# Nanobody design against a DUF3297 family protein from unclassified Aquabacterium

Target sequence: MSEAHQTPALPDRLSIDPNSTHYNAAVFEHDIGIRFNEKERFDVEEYCVSEGWVKVPAGKKVDRKGKPLLLTLKGKVEAFYK

Starting nanobody, numbered sequentially along the chain: QVQLVESGGGLVQPGGSLRLSCVASGFTVISYNINWFRQAPGKEREFVAGVAGGDGTTYYADSVKGRFTVSRDDAKNTVYLQMNSLKPEDTGVYYCKRIRISSRESLWGQGTQVTVSS

In silico complex, binder last:
Amino acid sequence: MSEAHQTPALPDRLSIDPNSTHYNAAVFEHDIGIRFNEKERFDVEEYCVSEGWVKVPAGKKVDRKGKPLLLTLKGKVEAFYK
Amino acid sequence: QVQLVESGGGLVQPGGSLRLSCVASGFTVISYNINWFRQAPGKEREFVAGVAGGDGTTYYADSVKGRFTVSRDDAKNTVYLQMNSLKPEDTGVYYCKRIRISSRESLWGQGTQVTVSS
Repeated sequence: MSEAHQTPALPDRLSIDPNSTHYNAAVFEHDIGIRFNEKERFDVEEYCVSEGWVKVPAGKKVDRKGKPLLLTLKGKVEAFYK
Repeated sequence: QVQLVESGGGLVQPGGSLRLSCVASGFTVISYNINWFRQAPGKEREFVAGVAGGDGTTYYADSVKGRFTVSRDDAKNTVYLQMNSLKPEDTGVYYCKRIRISSRESLWGQGTQVTVSS
């Protein structure tokens, strides 16, 4: 089933959370960039291109497991390999 | 300055064990996902195992499940990779990396060589 290894296409939706169904370890073998509304951001924890949103930390707020609480920002999303 | 330094590699016989260390500076390991990758000569870098920021959930590539264990020492700002039942196909340079979706800069260390050979 697996083919010769190549850089996978970036998915429409990607989460940094390994417990998410949208986590994909293979893409993190490379560095990823996100442009949101035409400007690069460096704080993205999850994105969806087709739905047009990113999730970013809500300041320094965390849940009881120490993970950042997230805000959803709606806008134009572009994901790319650096 | 953000930095990750891998150590603990070496030459070992099949069936042997090694423990790798990934010492971080410039950031706190408990706040980020830290993944181990490896690269054999002539092959692309591949994911091995990792530990999630916050709760410390660990996750593994199928090829290493049951043989490798990731742990974290928050006081030493260090992530470990315990490798047991090593096979020749585990040979490669091992890297730890702070995982980001939206990274400002690439952060790969120099890695540590693991060689599994009779």

All structures and effects on binding were predicted computationally, and none was measured by experiment.

## 1. p.Thr57Tyr and p.Ser103Pro

In the binder's CDR2, Thr57 only grazed target Asn19. In CDR3, Ser103 hydrogen-bonded to target Ile32 and Lys82. Introducing both replacements improved predicted binding, and this became the working design.

Tyr57 lay against target Pro18 and Asn19 and hydrogen-bonded to the latter. Pro103, lacking a backbone NH, gave up the Ile32 bonds but kept the Lys82 bond and rested on target Asp31. The wider aromatic contact and a stiffer loop may each have helped.

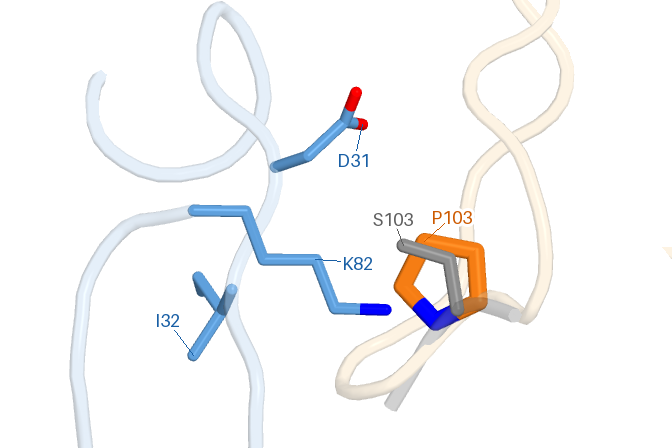
p.Ser103Pro beside target Asp31, Ile32 and Lys82, with the old side chain gray, the new one orange and target residues blue. Throughout, dashed lines are the polar contacts of just the one model drawn; some don't hold up in repeat predictions, and the text doesn't count them.

## 2. p.Tyr59Pro and p.Ile99Lys

Tyr59 in CDR2 rested on target Pro18, and Ile99 in CDR3 on target Ile16 and Phe28. Once both were replaced, the predicted interaction was severely undermined.

No reliable binding pose emerged. Lysine would bring a charge to a hydrophobic patch, while proline could distort the binder's strand, so either might have been responsible.

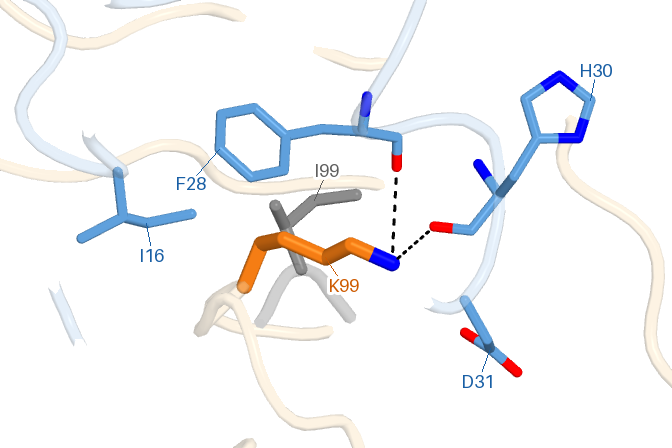
p.Ile99Lys with target Ile16, Phe28, His30 and Asp31.

## 3. p.Ile101Val and p.Ser106Lys

Both positions lay in CDR3. Ile101 filled a largely hydrophobic target pocket formed by Leu14, Ser15, Ile16, Phe28, Ile34, Val44, Glu45 and Tyr47, and Ser106 hydrogen-bonded to target Asp31. The variant behaved as a badly compromised binder in the predictions.

Val101 gained a backbone hydrogen bond with Val44 but no longer reached Ser15, Ile16 or Phe28. Lys106 scarcely met Asp31 despite its opposite charge. An underfilled pocket and the missing serine bond probably outweighed the gain.

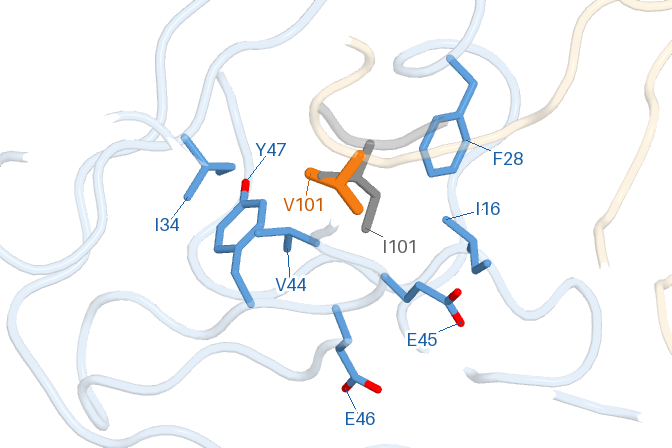
p.Ile101Val with target Ile16, Phe28, Ile34, Val44 and Tyr47.

## 4. p.Tyr57His and p.Tyr59Leu

Tyr57 contacted target Pro18 and Asn19, and Tyr59 shared Pro18. This pair tended to leave predicted binding alone, and the working design was retained.

His57 reproduced the packing and the Asn19 hydrogen bond, while Leu59 contacted target Tyr23 instead. A smaller polar ring apparently sufficed at 57, and tyrosine did not seem essential at 59.

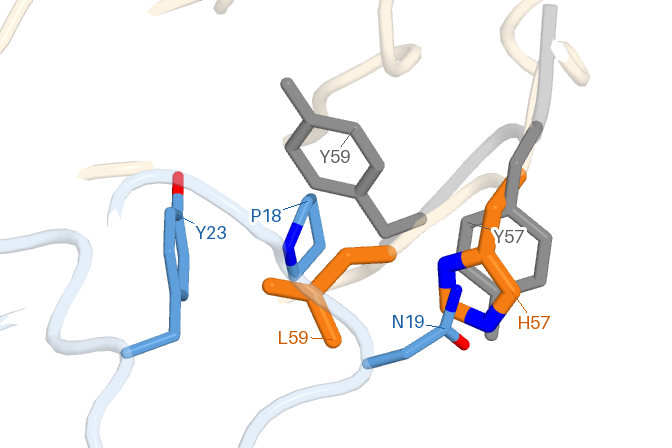
p.Tyr57His and p.Tyr59Leu with target Pro18, Asn19 and Tyr23.

## 5. p.Arg100Glu and p.Ile101Leu

In CDR3, Arg100 formed a salt bridge with target Glu45, and Ile101 occupied the pocket. Introducing the two replacements gave an improvement in predicted binding, making this the working design.

Glu100 lost the salt bridge and only brushed target Ile16 and Phe28. Leu101 touched the same pocket residues as isoleucine, and neighboring Ser102 regained a hydrogen bond to the backbone of target Asp43. Leucine branches farther from the backbone and may have seated the loop better, although its contribution was not isolated.

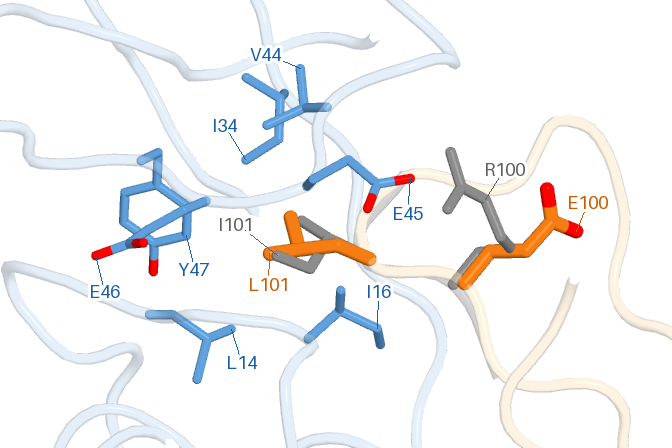
p.Ile101Leu and p.Arg100Glu with target Leu14, Ile16, Ile34, Val44, Glu45 and Tyr47.

## 6. p.Tyr59Val and p.Ser102Ile

Tyr59 lay on target Pro18. Ser102 in CDR3 sat against target Ile34 and Phe42 and hydrogen-bonded to the backbone of Arg41, Asp43 and Val44. With these replacements made, the modelled interaction was greatly weakened.

The binder could not be placed with confidence. Isoleucine is bulkier than serine and has no hydroxyl to offer the target backbone, a plausible cause, though Val59 may have contributed.

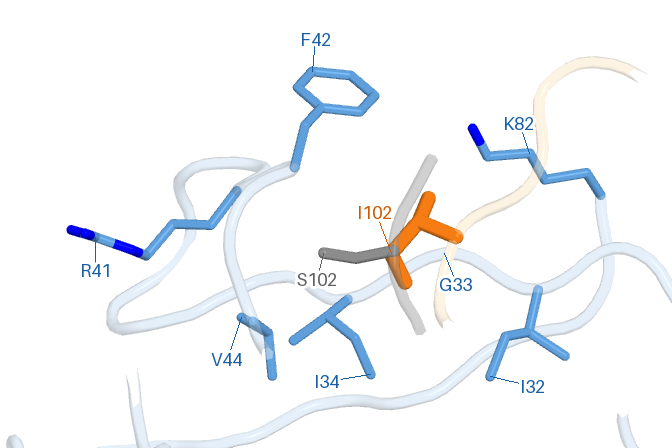
p.Ser102Ile with target Ile34, Arg41, Phe42 and Val44.

## 7. p.Gly54Phe and p.Pro103Ala

Gly54 in CDR2 skimmed the target's Lys65–Lys67 loop, and Pro103 contacted target Asp31 and Lys82. The variant was predicted to bind about as well as the working design, which stayed in place.

Phe54 spread over target Gly66, Lys67 and Pro68, while binder Asp55 lost its hold on Lys65. Ala103 restored a backbone hydrogen bond with target Ile32 but gave up the packing on Asp31. Gains and losses may have cancelled.

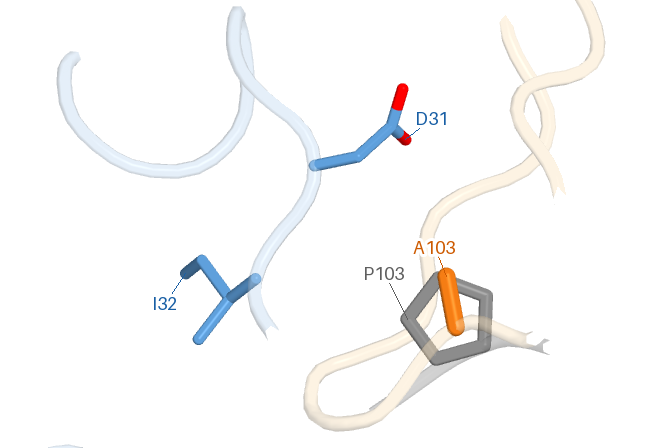
p.Pro103Ala with target Asp31 and Ile32.

## 8. p.Ser102Glu and p.Arg104Lys

Ser102 bonded to the target backbone around Asp43, and Arg104, also in CDR3, leaned on target Phe42. This combination sharply worsened predicted binding.

No dependable pose was found. Glutamate is longer than serine and cannot donate hydrogen bonds to backbone carbonyls, making it the likelier culprit. Lysine kept the charge at 104 but lacked arginine's flat face for packing.

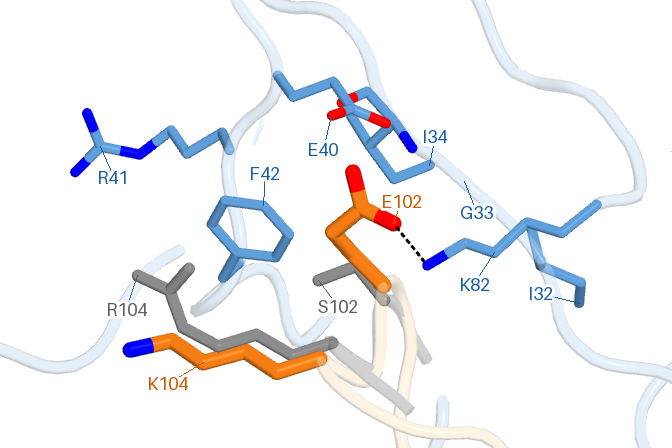
p.Ser102Glu and p.Arg104Lys with target Ile34, Glu40, Arg41, Phe42 and Lys82.

## 9. p.Leu101Ile and p.Arg104Tyr

Leu101 filled the pocket, and Arg104 lay against target Phe42. Introducing this pair brought a steep decline in predicted binding.

Both new side chains kept their predecessors' partners, although binder Ser102 lost its bond to target Asp43. That bond had appeared along with leucine in design 5, hinting that branching at 101 affected its neighbor. The contacts did not explain so large a drop.

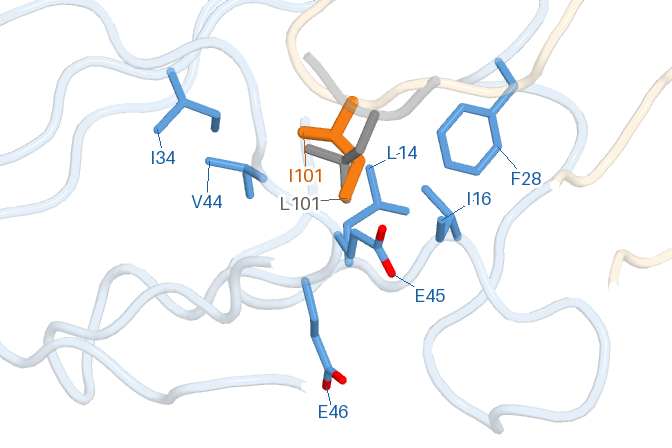
p.Leu101Ile with target Leu14, Ile16, Phe28, Ile34 and Val44.

## 10. p.Lys97Thr and p.Leu101Phe

Lys97 in CDR3 made a salt bridge with target Asp31 and a hydrogen bond to the backbone of Phe28, while Leu101 sat in the pocket. Once both were replaced, the predicted interaction was heavily undermined.

The modelled placement was uncertain. Threonine is short and neutral and could not supply the salt bridge, and a rigid phenyl ring may have crowded the pocket.

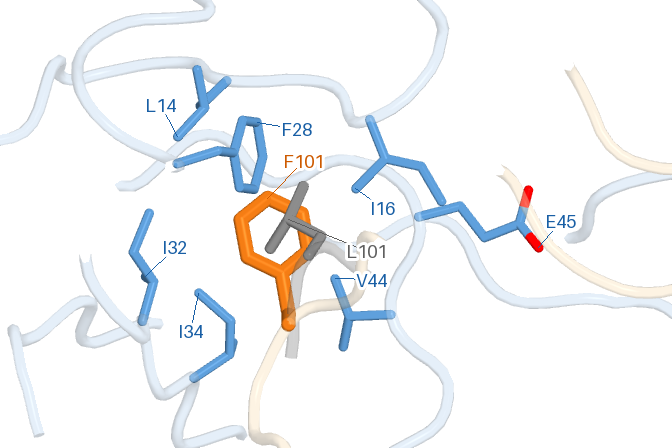
p.Leu101Phe with target Leu14, Ile16, Phe28, Ile32, Ile34 and Val44.

## 11. p.Tyr59Leu and p.Ile99Tyr

Tyr59 touched target Pro18, and Ile99 nestled against target Ile16 and Phe28. The variant behaved as a far poorer binder in the computation.

It had no trustworthy pose. Because Leu59 had been tolerated in design 4, on an earlier background, suspicion fell mainly on Tyr99, which may have been too large for this patch.

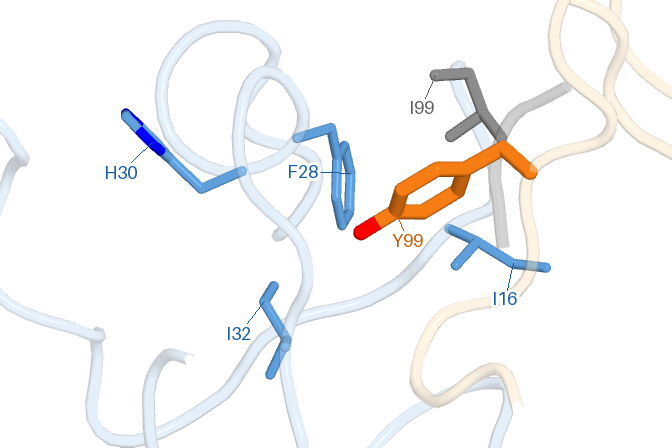
p.Ile99Tyr with target Ile16, Phe28, His30 and Ile32.

## 12. p.Gly53Ser and p.Gly54Phe

In CDR2, Gly53 made only glancing contact with target Lys67, and Gly54 with Lys65, Gly66 and Lys67. This pair improved predicted binding and was carried forward as the working design.

Phe54 again covered target Gly66, Lys67 and Pro68, while Ser53 had no consistent partner. Binder Asp55 released target Lys65, and binder Asn35 lost its bond to target Tyr23. The added nonpolar contact probably helped, but Phe54 had brought no net gain in design 7, so a less flexible CDR2 or the retained Pro103 may also have mattered.

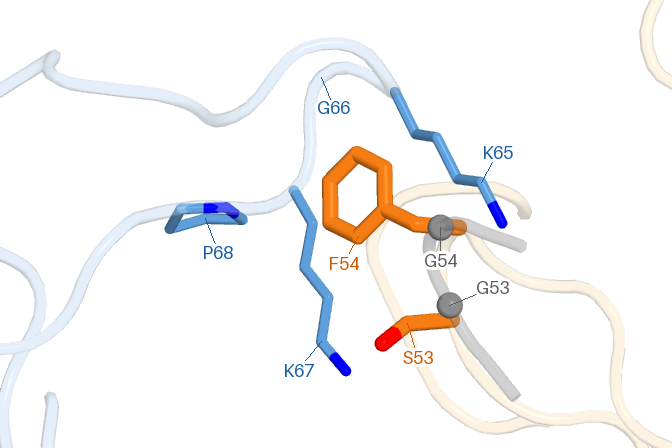
p.Gly54Phe and p.Gly53Ser with target Lys65, Gly66, Lys67 and Pro68.

## 13. p.Asn33Gly and p.Ser102Lys

Asn33 in CDR1 hydrogen-bonded to the backbone of target Ile16 and touched Pro18. Ser102 bonded to the backbone of target Asp43 and Val44. Introducing these replacements produced a large fall in predicted binding.

No convincing pose remained. Glycine removed a side chain that anchored CDR1, and lysine probably did not fit the space serine had occupied.

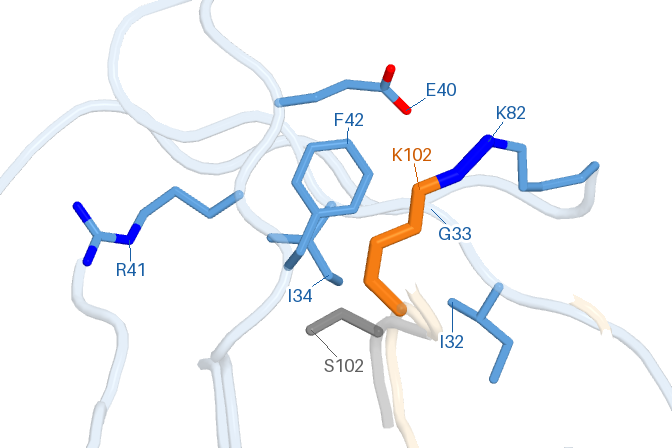
p.Ser102Lys with target Ile34, Glu40, Arg41 and Phe42.

## 14. p.Leu101Tyr and p.Arg104Trp

Leu101 occupied the pocket, and Arg104 rested on target Phe42. Once both became aromatic, the computed interaction was much weaker.

The binder's position could not be established. As with phenylalanine, a ring at 101 may have been too bulky, though tryptophan could also have disturbed the loop.

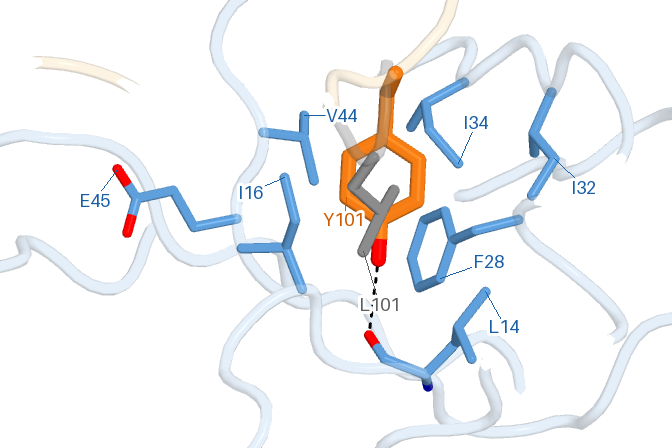
p.Leu101Tyr with target Leu14, Ile16, Phe28, Ile34 and Val44.

## 15. p.Tyr57Ile and p.Leu101Met

Tyr57 lay across target Pro18 and Asn19, and Leu101 contacted the pocket wall, including target Ile34. The variant behaved as a compromised binder in the predictions.

Ile57 left Pro18 and hardly reached Asn19. Met101 kept the pocket contacts apart from Ile34. Flexible methionine seemed to be accommodated better than the rings at 101, and the lost packing at either position could explain the decline.

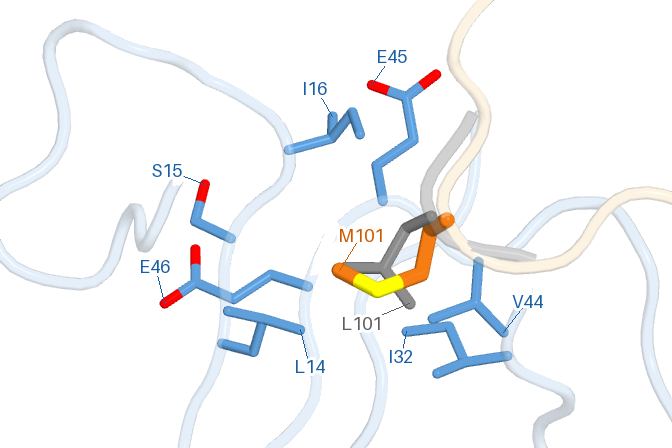
p.Leu101Met with target Leu14, Ser15, Ile16, Ile32 and Val44.

## 16. p.Tyr57Asn and p.Leu101Tyr

Tyr57 covered target Pro18 and Asn19, while Leu101 filled the pocket. This pair worsened predicted binding by a wide margin.

Asn57 only grazed Asn19. Tyr101 entered the pocket and hydrogen-bonded to the backbone of target Leu14, but binder Ser102 lost its contact with target Ile34 and its bonds to Asp43 and Val44. The ring apparently fitted only at its neighbor's expense.

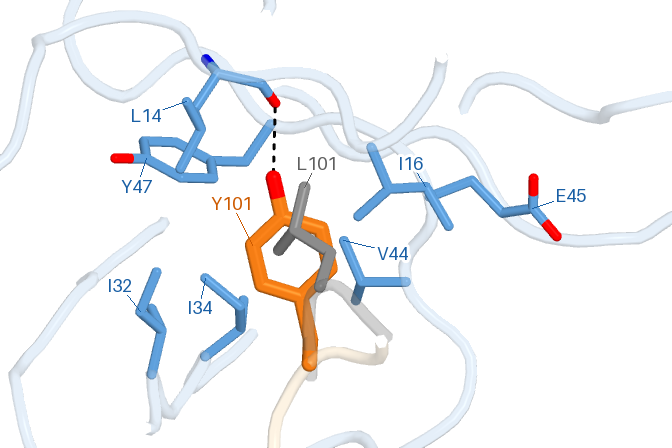
p.Leu101Tyr with target Leu14, Ile16, Ile32, Ile34, Val44 and Tyr47.

## 17. p.Phe54Ser and p.Leu101Ile

Phe54 rested on target Gly66, Lys67 and Pro68, and Leu101 sat in the pocket. Introducing both replacements gave a major decline in predicted binding.

Ser54 made no lasting contact. Ile101 no longer touched target Glu45, and binder Ser102 and Pro103 lost their packing on target Phe42 and Asp31, respectively. With design 9, this suggested that isoleucine seated CDR3 less well, although losing the phenyl ring probably added to the cost.

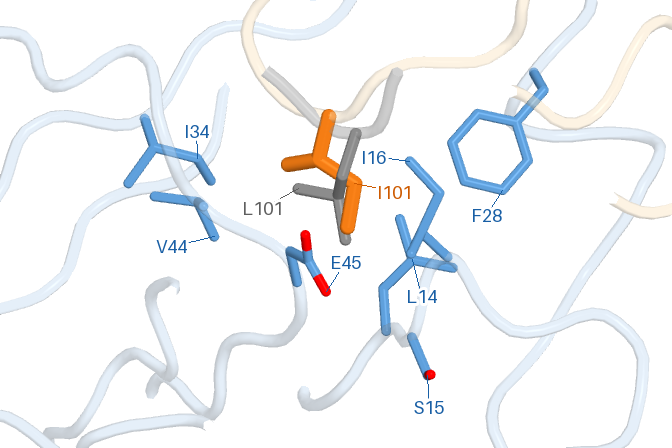
p.Leu101Ile with target Leu14, Ile16, Phe28, Ile34, Val44 and Glu45.

## 18. p.Asp55Arg and p.Ser106Thr

Asp55 in CDR2 formed a salt bridge with target Lys67, and Ser106 hydrogen-bonded to target Asp31. Once both were replaced, the predicted interaction was weakened.

Thr106 kept the hydrogen bond and added packing on Asp31. Arg55 lost the salt bridge and brought a positive charge near target Lys65, so the charge reversal was the more likely cause.

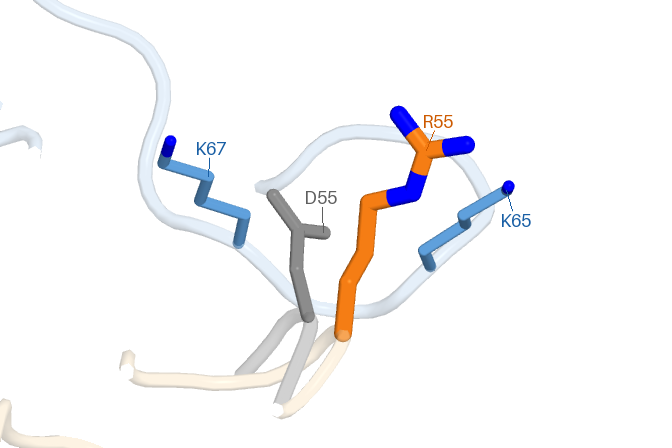
p.Asp55Arg with target Lys65 and Lys67.

## The final design

Design 12 was the best overall, with a confidently modelled interface and far better predicted binding than the start. It carried p.Gly53Ser, p.Gly54Phe, p.Thr57Tyr, p.Arg100Glu, p.Ile101Leu and p.Ser103Pro.

Final sequence: QVQLVESGGGLVQPGGSLRLSCVASGFTVISYNINWFRQAPGKEREFVAGVASFDGYTYYADSVKGRFTVSRDDAKNTVYLQMNSLKPEDTGVYYCKRIELSPRESLWGQGTQVTVSS

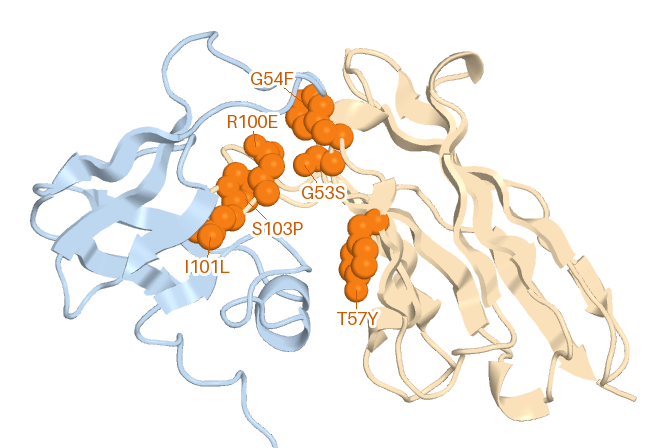
The final complex, with the target pale blue, the binder pale orange and side chains differing from the start as orange spheres.

## What the target wanted from a binder

Since replacements came in pairs, preferences at single positions remained inferences. The predictions favored a CDR3 with leucine at 101, filling the target's pocket around Leu14, Ile16, Phe28, Ile34 and Val44, and serine at 102, bonding to the adjacent target backbone. The favored designs also kept Ile99 on target Phe28, Arg104 on target Phe42, and Lys97 and a hydroxyl at 106 facing target Asp31.

Elsewhere on the binder, the predictions favored Asn33 against the target's Ile16 backbone, a ring at 57 over target Pro18 and Asn19, and Phe54 with an acidic residue at 55 against the target's lysine-rich loop. Positions 59 and 103 allowed some variation, and the salt bridge from 100 appeared dispensable.

The predictions argued against aromatic or beta-branched replacements for Leu101, larger side chains at 102, charge or extra bulk at 99, and a positive charge at 55.